Side-chain changes in a minibinder against a CpeT-like protein

The target was a CpeT-like protein: MNLEPQSVKSTITKFESYLLGKYNNWKQAQSYPTIFSQVCILWEKIDGGYHSCQWYRRDSRNPYREKYHKIEVIDENTVIVKNYHLDWTRHEDCDMIFTFFNNQWDGKLLGDKCIVRGNARVVSEVHLTKVGLESRDKGVDEDGNKVFGGWDLYKFVREGE

The starting minibinder was: REIFRFDLDDEDDPDLERNPPHPDGDIEDGVAVVKLEDGTTVVIHVLYHEDDKTAIVAAYPLNDLDDEIEVEATLFDDGTLEVEID

The predicted pose of the binder on its target:
């Protein structure tokens, strides 16, 4: 279903204004240094899509997560972020849907079929405001037991704020 | 001066709390809190990349994570990590 070109461009520009930039959780890590390590996130626009990169503050040359993305506008308050490996193959069943409400984009996995590490089902959430990004990823097994990830939200602030 | 030891291959090492910021099977994020003889409480952050058998180690005063403390770290073949803090 096609939206008017101006509406699609307006929605993309708005979503990008919340998404793109460099973030860190250093304030959170200072308050809870035994729970949260110091990490950074970069979201940037590239030719053909988007690039996201996450790294530990002390290990910036070895990102622990790096992906390519494309964004599909569903309507003025809804976008899908399609996740790709660095060779531009699709990360199957791991798209995220973001919904805008009350000056915030809230993202979750589209469906319940995103599998990593052979057997763990991902449960993911991302919250974007004008000043920050909150996120949590965890993997669960068939019985619902945690295989990896934390229970608490990482709370990133946008650098330059 | 002071030497602290951790067993990176023992996931139950009581001195090293494992706390990954994101699901990644190749990097283990560990944190230890130690007290130096001068009373300073120090956070030691260990990133263990098991596939490469390498570790990155940093230390900070608990109350100021921007004030990195210089350490010397040695990772032995048996998975023992020694961290020396002056």

All structures and effects here were computed, with each outcome decided by prediction rather than by experiment.

1. Changing binder His45 to Glu was predicted to enhance affinity greatly over the starting design. On the third strand, histidine had packed against and hydrogen-bonded to target Arg58, whereas glutamate only grazed target Gln38 and Arg58. However, new hydrogen bonds joined binder Tyr60 to Gln38 and the backbone of binder Leu65 to Arg58. A negative charge probably suited the positive arginine, and the mutant became the current lead.

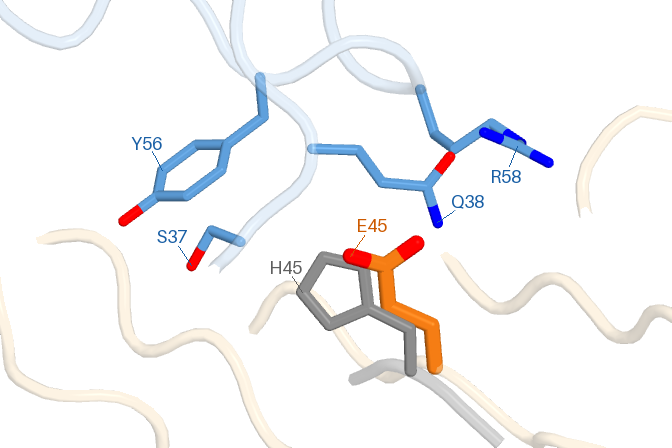
His45 to Glu, with the old side chain gray, the new one orange, and target Ser37, Gln38, Tyr56 and Arg58 blue. Only one of the repeated predictions is pictured each time, with dashes for its possible hydrogen bonds; the text follows the consensus of the predictions, so the two can differ.

2. Changing binder Glu17 to Tyr made predicted binding weaker than in the current lead. This loop residue went from brushing target Thr34 to packing against it. Binder Glu45 also formed a salt bridge with target Arg58, and binder Leu65 reached target Trp26. These added contacts did not explain the decline, and the change was dropped.

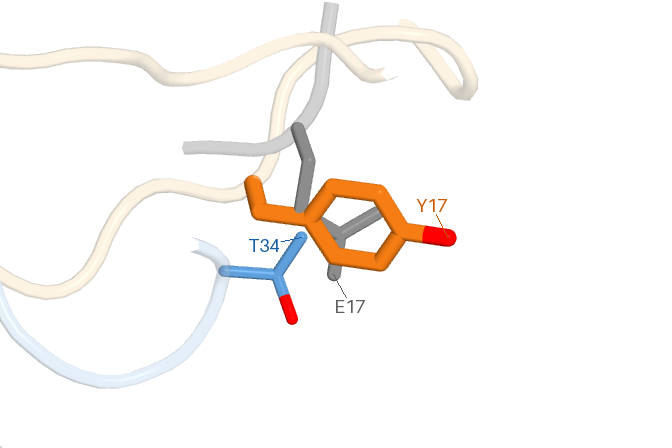
Glu17 to Tyr, beside target Thr34.

3. With binder Leu65 changed to Ile, the modelled grip on the target tightened. Isoleucine kept this loop position's packing against target Ala29, Gln30 and Gln38 and its backbone hydrogen bonds to Gln30 and Arg58, but left target Pro33. Binder Glu45 gained a salt bridge to Arg58, while binder Leu47 stopped packing there. Branching nearer the backbone may have settled the loop more favorably. This mutant, carrying Glu45 and Ile65, became the current lead.

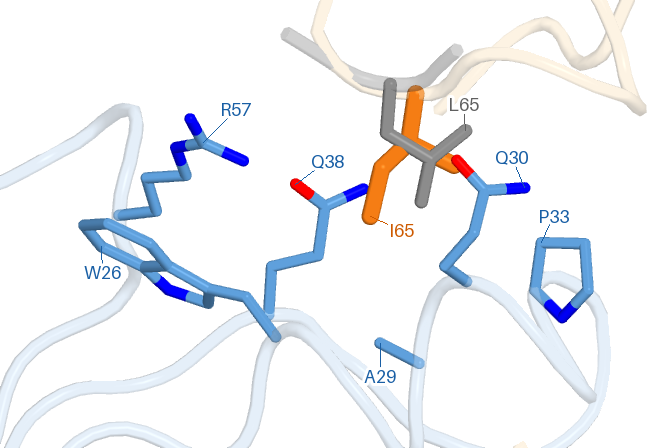
Leu65 to Ile, among target Trp26, Ala29, Gln30, Pro33, Gln38 and Arg57.

4. The change of Glu17 to Tyr was repeated on the new lead, and the predicted outcome was a large decline in binding. Tyrosine again turned a light touch on target Thr34 into packing. Despite other new contacts, binder Tyr60 came off target Arg58, and backbone hydrogen bonds from binder Leu62 to target Gln30 and binder Ile65 to Arg58 disappeared. Accommodating the ring may have shifted the binder, and Glu17 stayed.

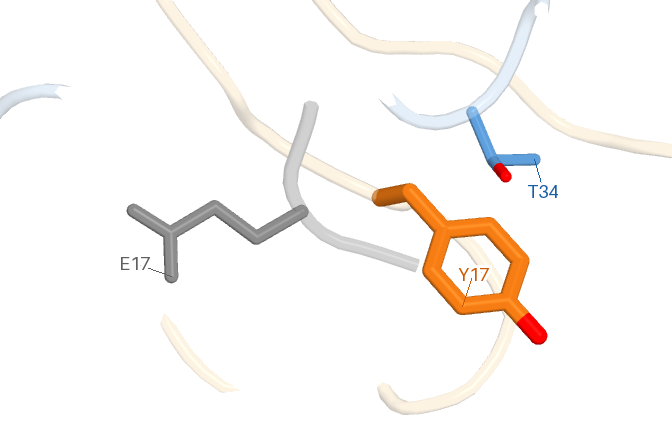
Glu17 to Tyr, with target Thr34.

5. In this binder, Asn63 to Gly sharply reduced computed binding. The loop asparagine had only skimmed target Gln30, to which glycine made a backbone hydrogen bond. Farther away, binder Pro21 lost its packing with target Val39 and Tyr64, and binder His22 its hydrogen bond to target Arg65. Glycine's flexibility may have disturbed the overall fit, and the change was not kept.

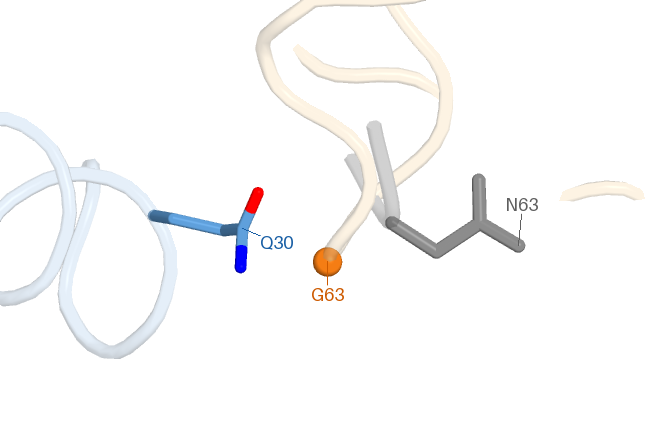
Asn63 to Gly, next to target Gln30.

6. Binder Ile65 to Gly seemed to hurt predicted binding severely. The backbone hydrogen bond to target Gln30 survived, but the one to target Arg58 vanished, as did the packing against target Ala29, Gln30 and Gln38. Binder Leu62 also lost its bond to Gln30. This patch apparently needed a hydrophobic side chain to cover it, and the lead retained Ile65.

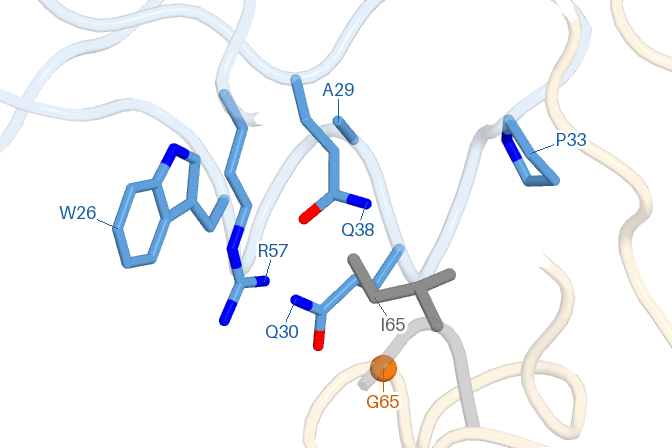
Ile65 to Gly, among target Trp26, Ala29, Gln30, Pro33, Gln38 and Arg57.

7. Binder Asp64 to Ile, compared with the current lead, was predicted to reduce affinity greatly. Aspartate had lightly touched target Gln30, and isoleucine found no lasting contact. Neighboring Ile65 lost its packing with target Ala29 and its backbone bond to target Arg58, and binder Leu62 lost its bond to Gln30. Asp64, which was kept, may have mattered by shaping the loop for its neighbors.

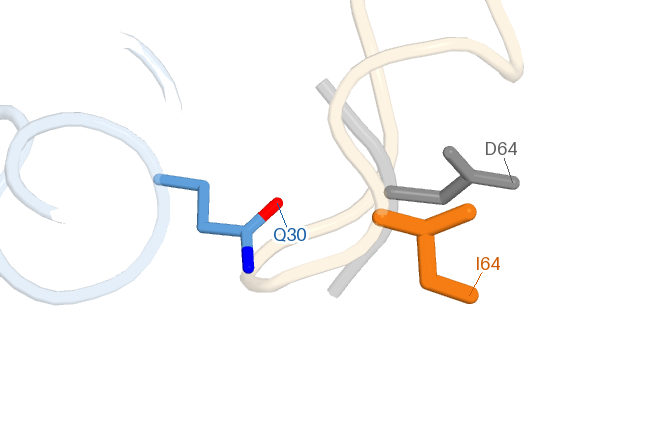
Asp64 to Ile, with target Gln30.

8. According to the prediction, binder Leu62 to Asp made binding much weaker. Aspartate preserved this loop position's backbone hydrogen bond to target Gln30 but gave up leucine's packing against target Pro33. A short, charged side chain was probably a poor partner for the nonpolar proline ring. New packing elsewhere, including binder Val43 against Pro33, did not compensate, and Leu62 stayed.

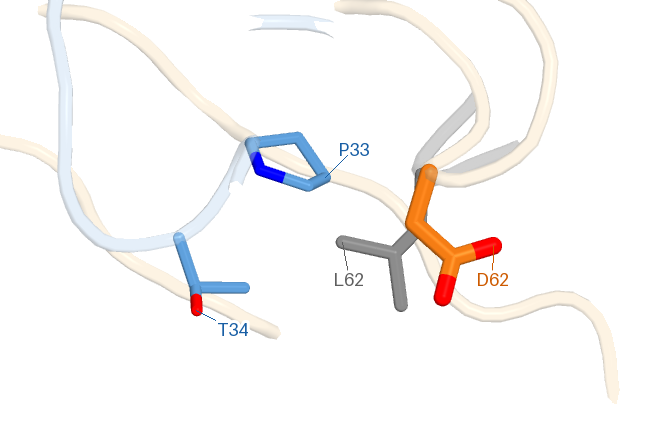
Leu62 to Asp, beside target Pro33 and Thr34.

9. When binder Asp29 was changed to Val, the modelled hold on the target loosened. Both residues packed against target Tyr56 from the second strand, but valine's nonpolar side chain could not keep the hydrogen bond to target Ser37. That loss seemed to outweigh a new salt bridge between binder Asp24 and target Arg65, and the mutant was set aside.

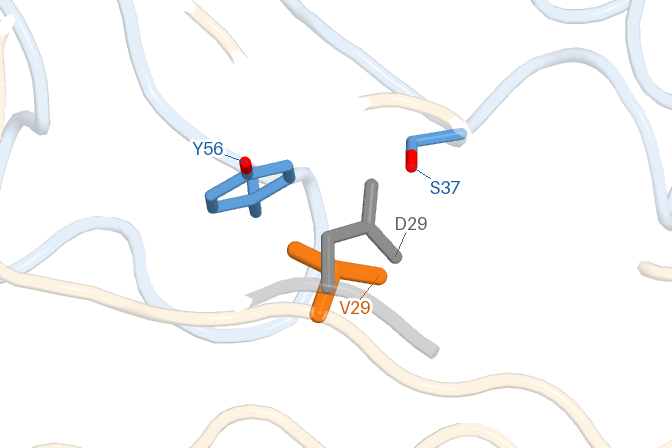
Asp29 to Val, with target Ser37 and Tyr56.

10. The next mutant changed binder Glu45 to Tyr, and the result was a steep fall in expected binding. Packing against target Gln38 and Arg58 replaced the salt bridge. Although binder Asp29 now paired with Arg58, binder Pro21 came away from target Val39 and Tyr154, and binder His22 lost its hydrogen bond to target Arg65. The bulky, neutral ring may have displaced the binder, and the lead kept Glu45.

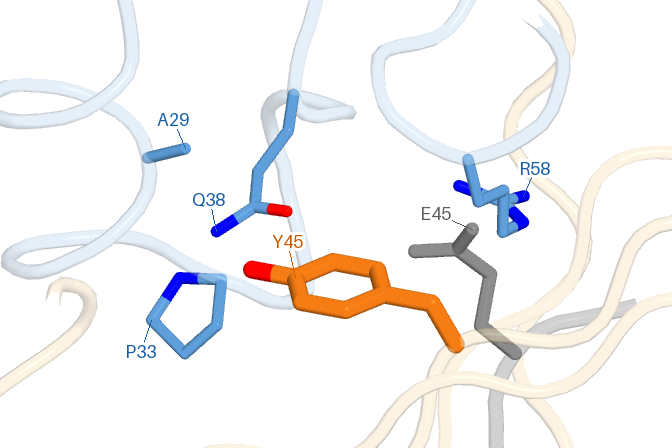
Glu45 to Tyr, among target Ala29, Pro33, Gln38 and Arg58.

11. In the current lead, Leu47 to Pro greatly reduced predicted binding. Leucine had rested against target Tyr56 from the third strand. The mutant could not be placed reliably on the target, so its contacts were unknown. Proline restricts the backbone and lacks the amide hydrogen used in strand pairing, so it may have distorted the sheet. The change was discarded.

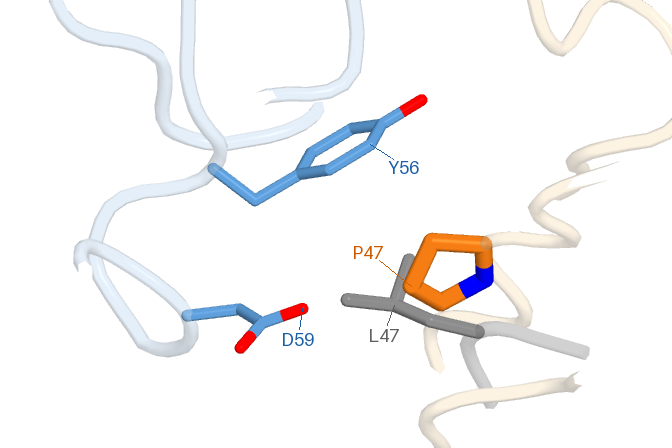
Leu47 to Pro, with target Tyr56 and Asp59.

12. Binder Asn63 to Leu seemed to matter little for predicted binding. Both side chains made only glancing contact with target Gln30, and new packing between binder Ala58 and target Arg58 brought no clear benefit. Alongside the glycine result, this suggested that limiting backbone flexibility mattered more here than polarity. The lead remained unchanged.

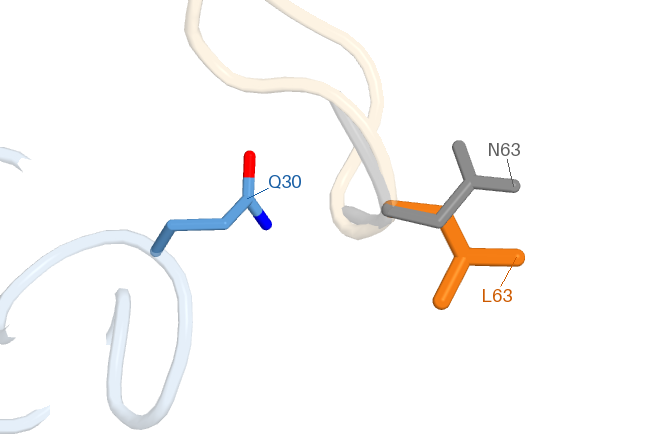
Asn63 to Leu, next to target Gln30.

13. Binder Glu45 to Ile was predicted to lower affinity relative to the current lead. Isoleucine could not form the salt bridge and merely brushed target Gln38 and Arg58. Binder Tyr60 also lost its hydrogen bond to the former and its packing against the latter. A hydrophobic residue appeared ill suited to this polar cluster, and it was not adopted.

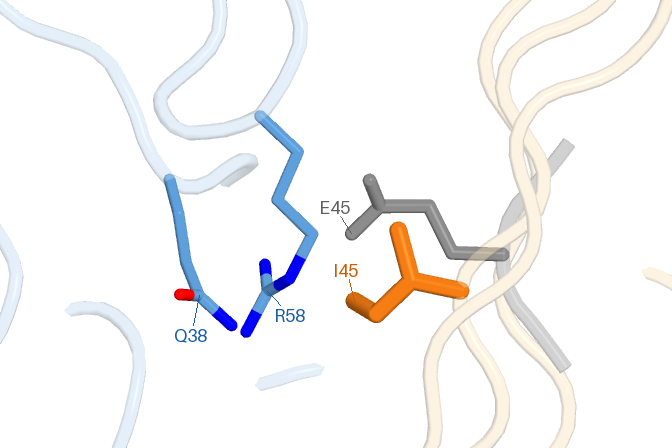
Glu45 to Ile, beside target Gln38 and Arg58.

14. Changing binder Glu45 to Ser made computed binding weaker. The salt bridge to target Arg58 gave way to no stable contact, and binder Asp24 left target Val116. Polarity alone was apparently insufficient without glutamate's reach and charge, so Glu45 stayed.

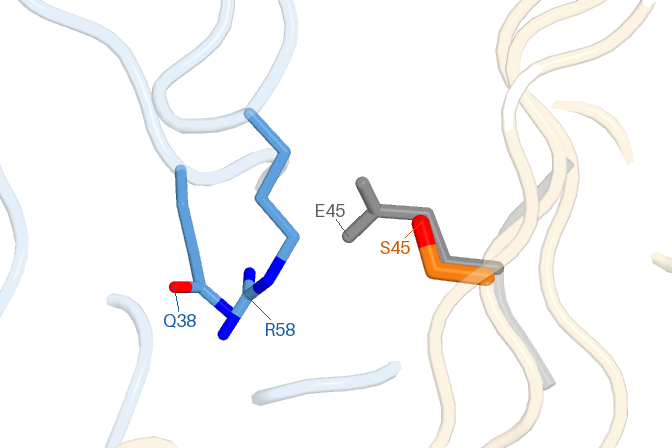
Glu45 to Ser, with target Gln38 and Arg58.

15. With binder Glu45 changed back to His, the predicted grip slackened greatly. Histidine lost the salt bridge to target Arg58 and only grazed target Pro33 and Gln38. Binder His22 lost its contacts with target Tyr64 and Arg65, which new salt bridges from binder Asp24 did not offset. Both rings tried at position 45 cost more than isoleucine or serine, suggesting a penalty for shape on top of the missing charge. The reversal was dropped.

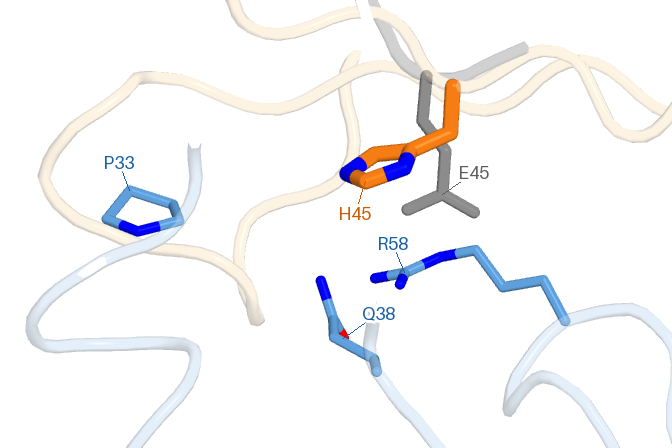
Glu45 to His, among target Pro33, Gln38 and Arg58.

16. Binder Asp64 was changed to Ser, and the outcome was a large decline in modelled binding. Serine touched target Gln30 as lightly as aspartate had, yet the backbone bonds from binder Leu62 to Gln30 and binder Ile65 to target Arg58 were lost. Isoleucine at position 64 had cost the same bonds, suggesting that aspartate's carboxylate helped position the loop. The change was not kept.

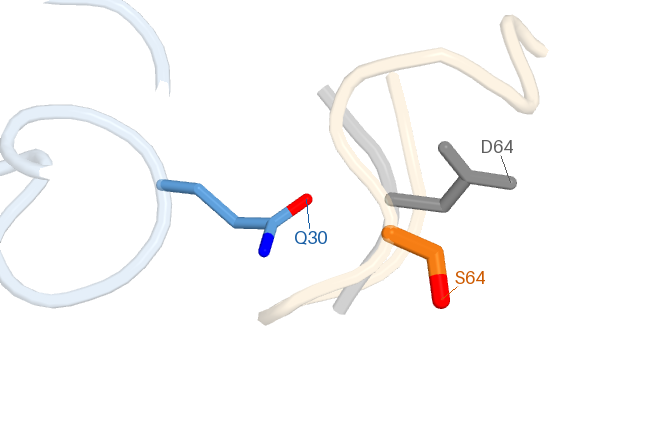
Asp64 to Ser, next to target Gln30.

The best design carried His45 to Glu and Leu65 to Ile, and was predicted to bind far better than the start, with a confidently modelled interface: REIFRFDLDDEDDPDLERNPPHPDGDIEDGVAVVKLEDGTTVVIEVLYHEDDKTAIVAAYPLNDIDDEIEVEATLFDDGTLEVEID

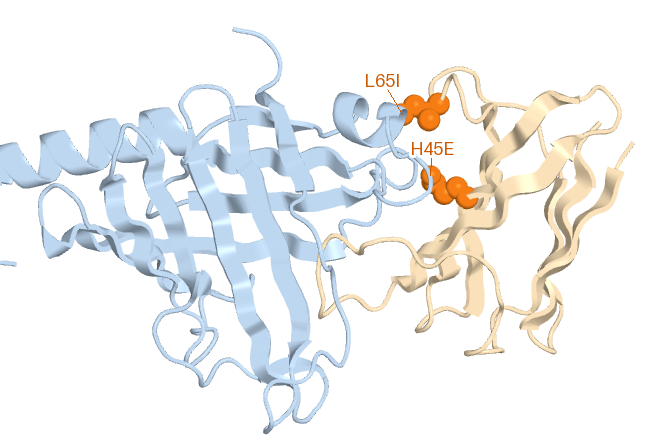
The final complex, with the target pale blue, the binder pale orange, and the changed side chains, Glu45 and Ile65, as orange spheres.

For this target, the predictions favored glutamate at binder position 45 facing target Arg58, with binder Tyr60 also engaging that arginine and target Gln38. They favored hydrophobic side chains in the nearby binder loop: isoleucine at 65 against target Ala29, Gln30 and Gln38, and leucine at 62 against target Pro33. Aspartate was preferred at binder position 29, probably for its hydrogen bond to target Ser37, and at 64, despite little direct contact. Binder Ile27 and Leu47 covered target Tyr56, and the binder loop from Arg18 to Pro23 made broad contacts, though it was never varied.

The predictions disfavored the neutral replacements at binder position 45, especially rings, as well as glycine at 63 or 65, aspartate at 62, proline at 47 and tyrosine at 17. New contacts elsewhere did not rescue mutants that lost the backbone hydrogen bonds to target Gln30 or Arg58, or the bond from binder His22 to target Arg65.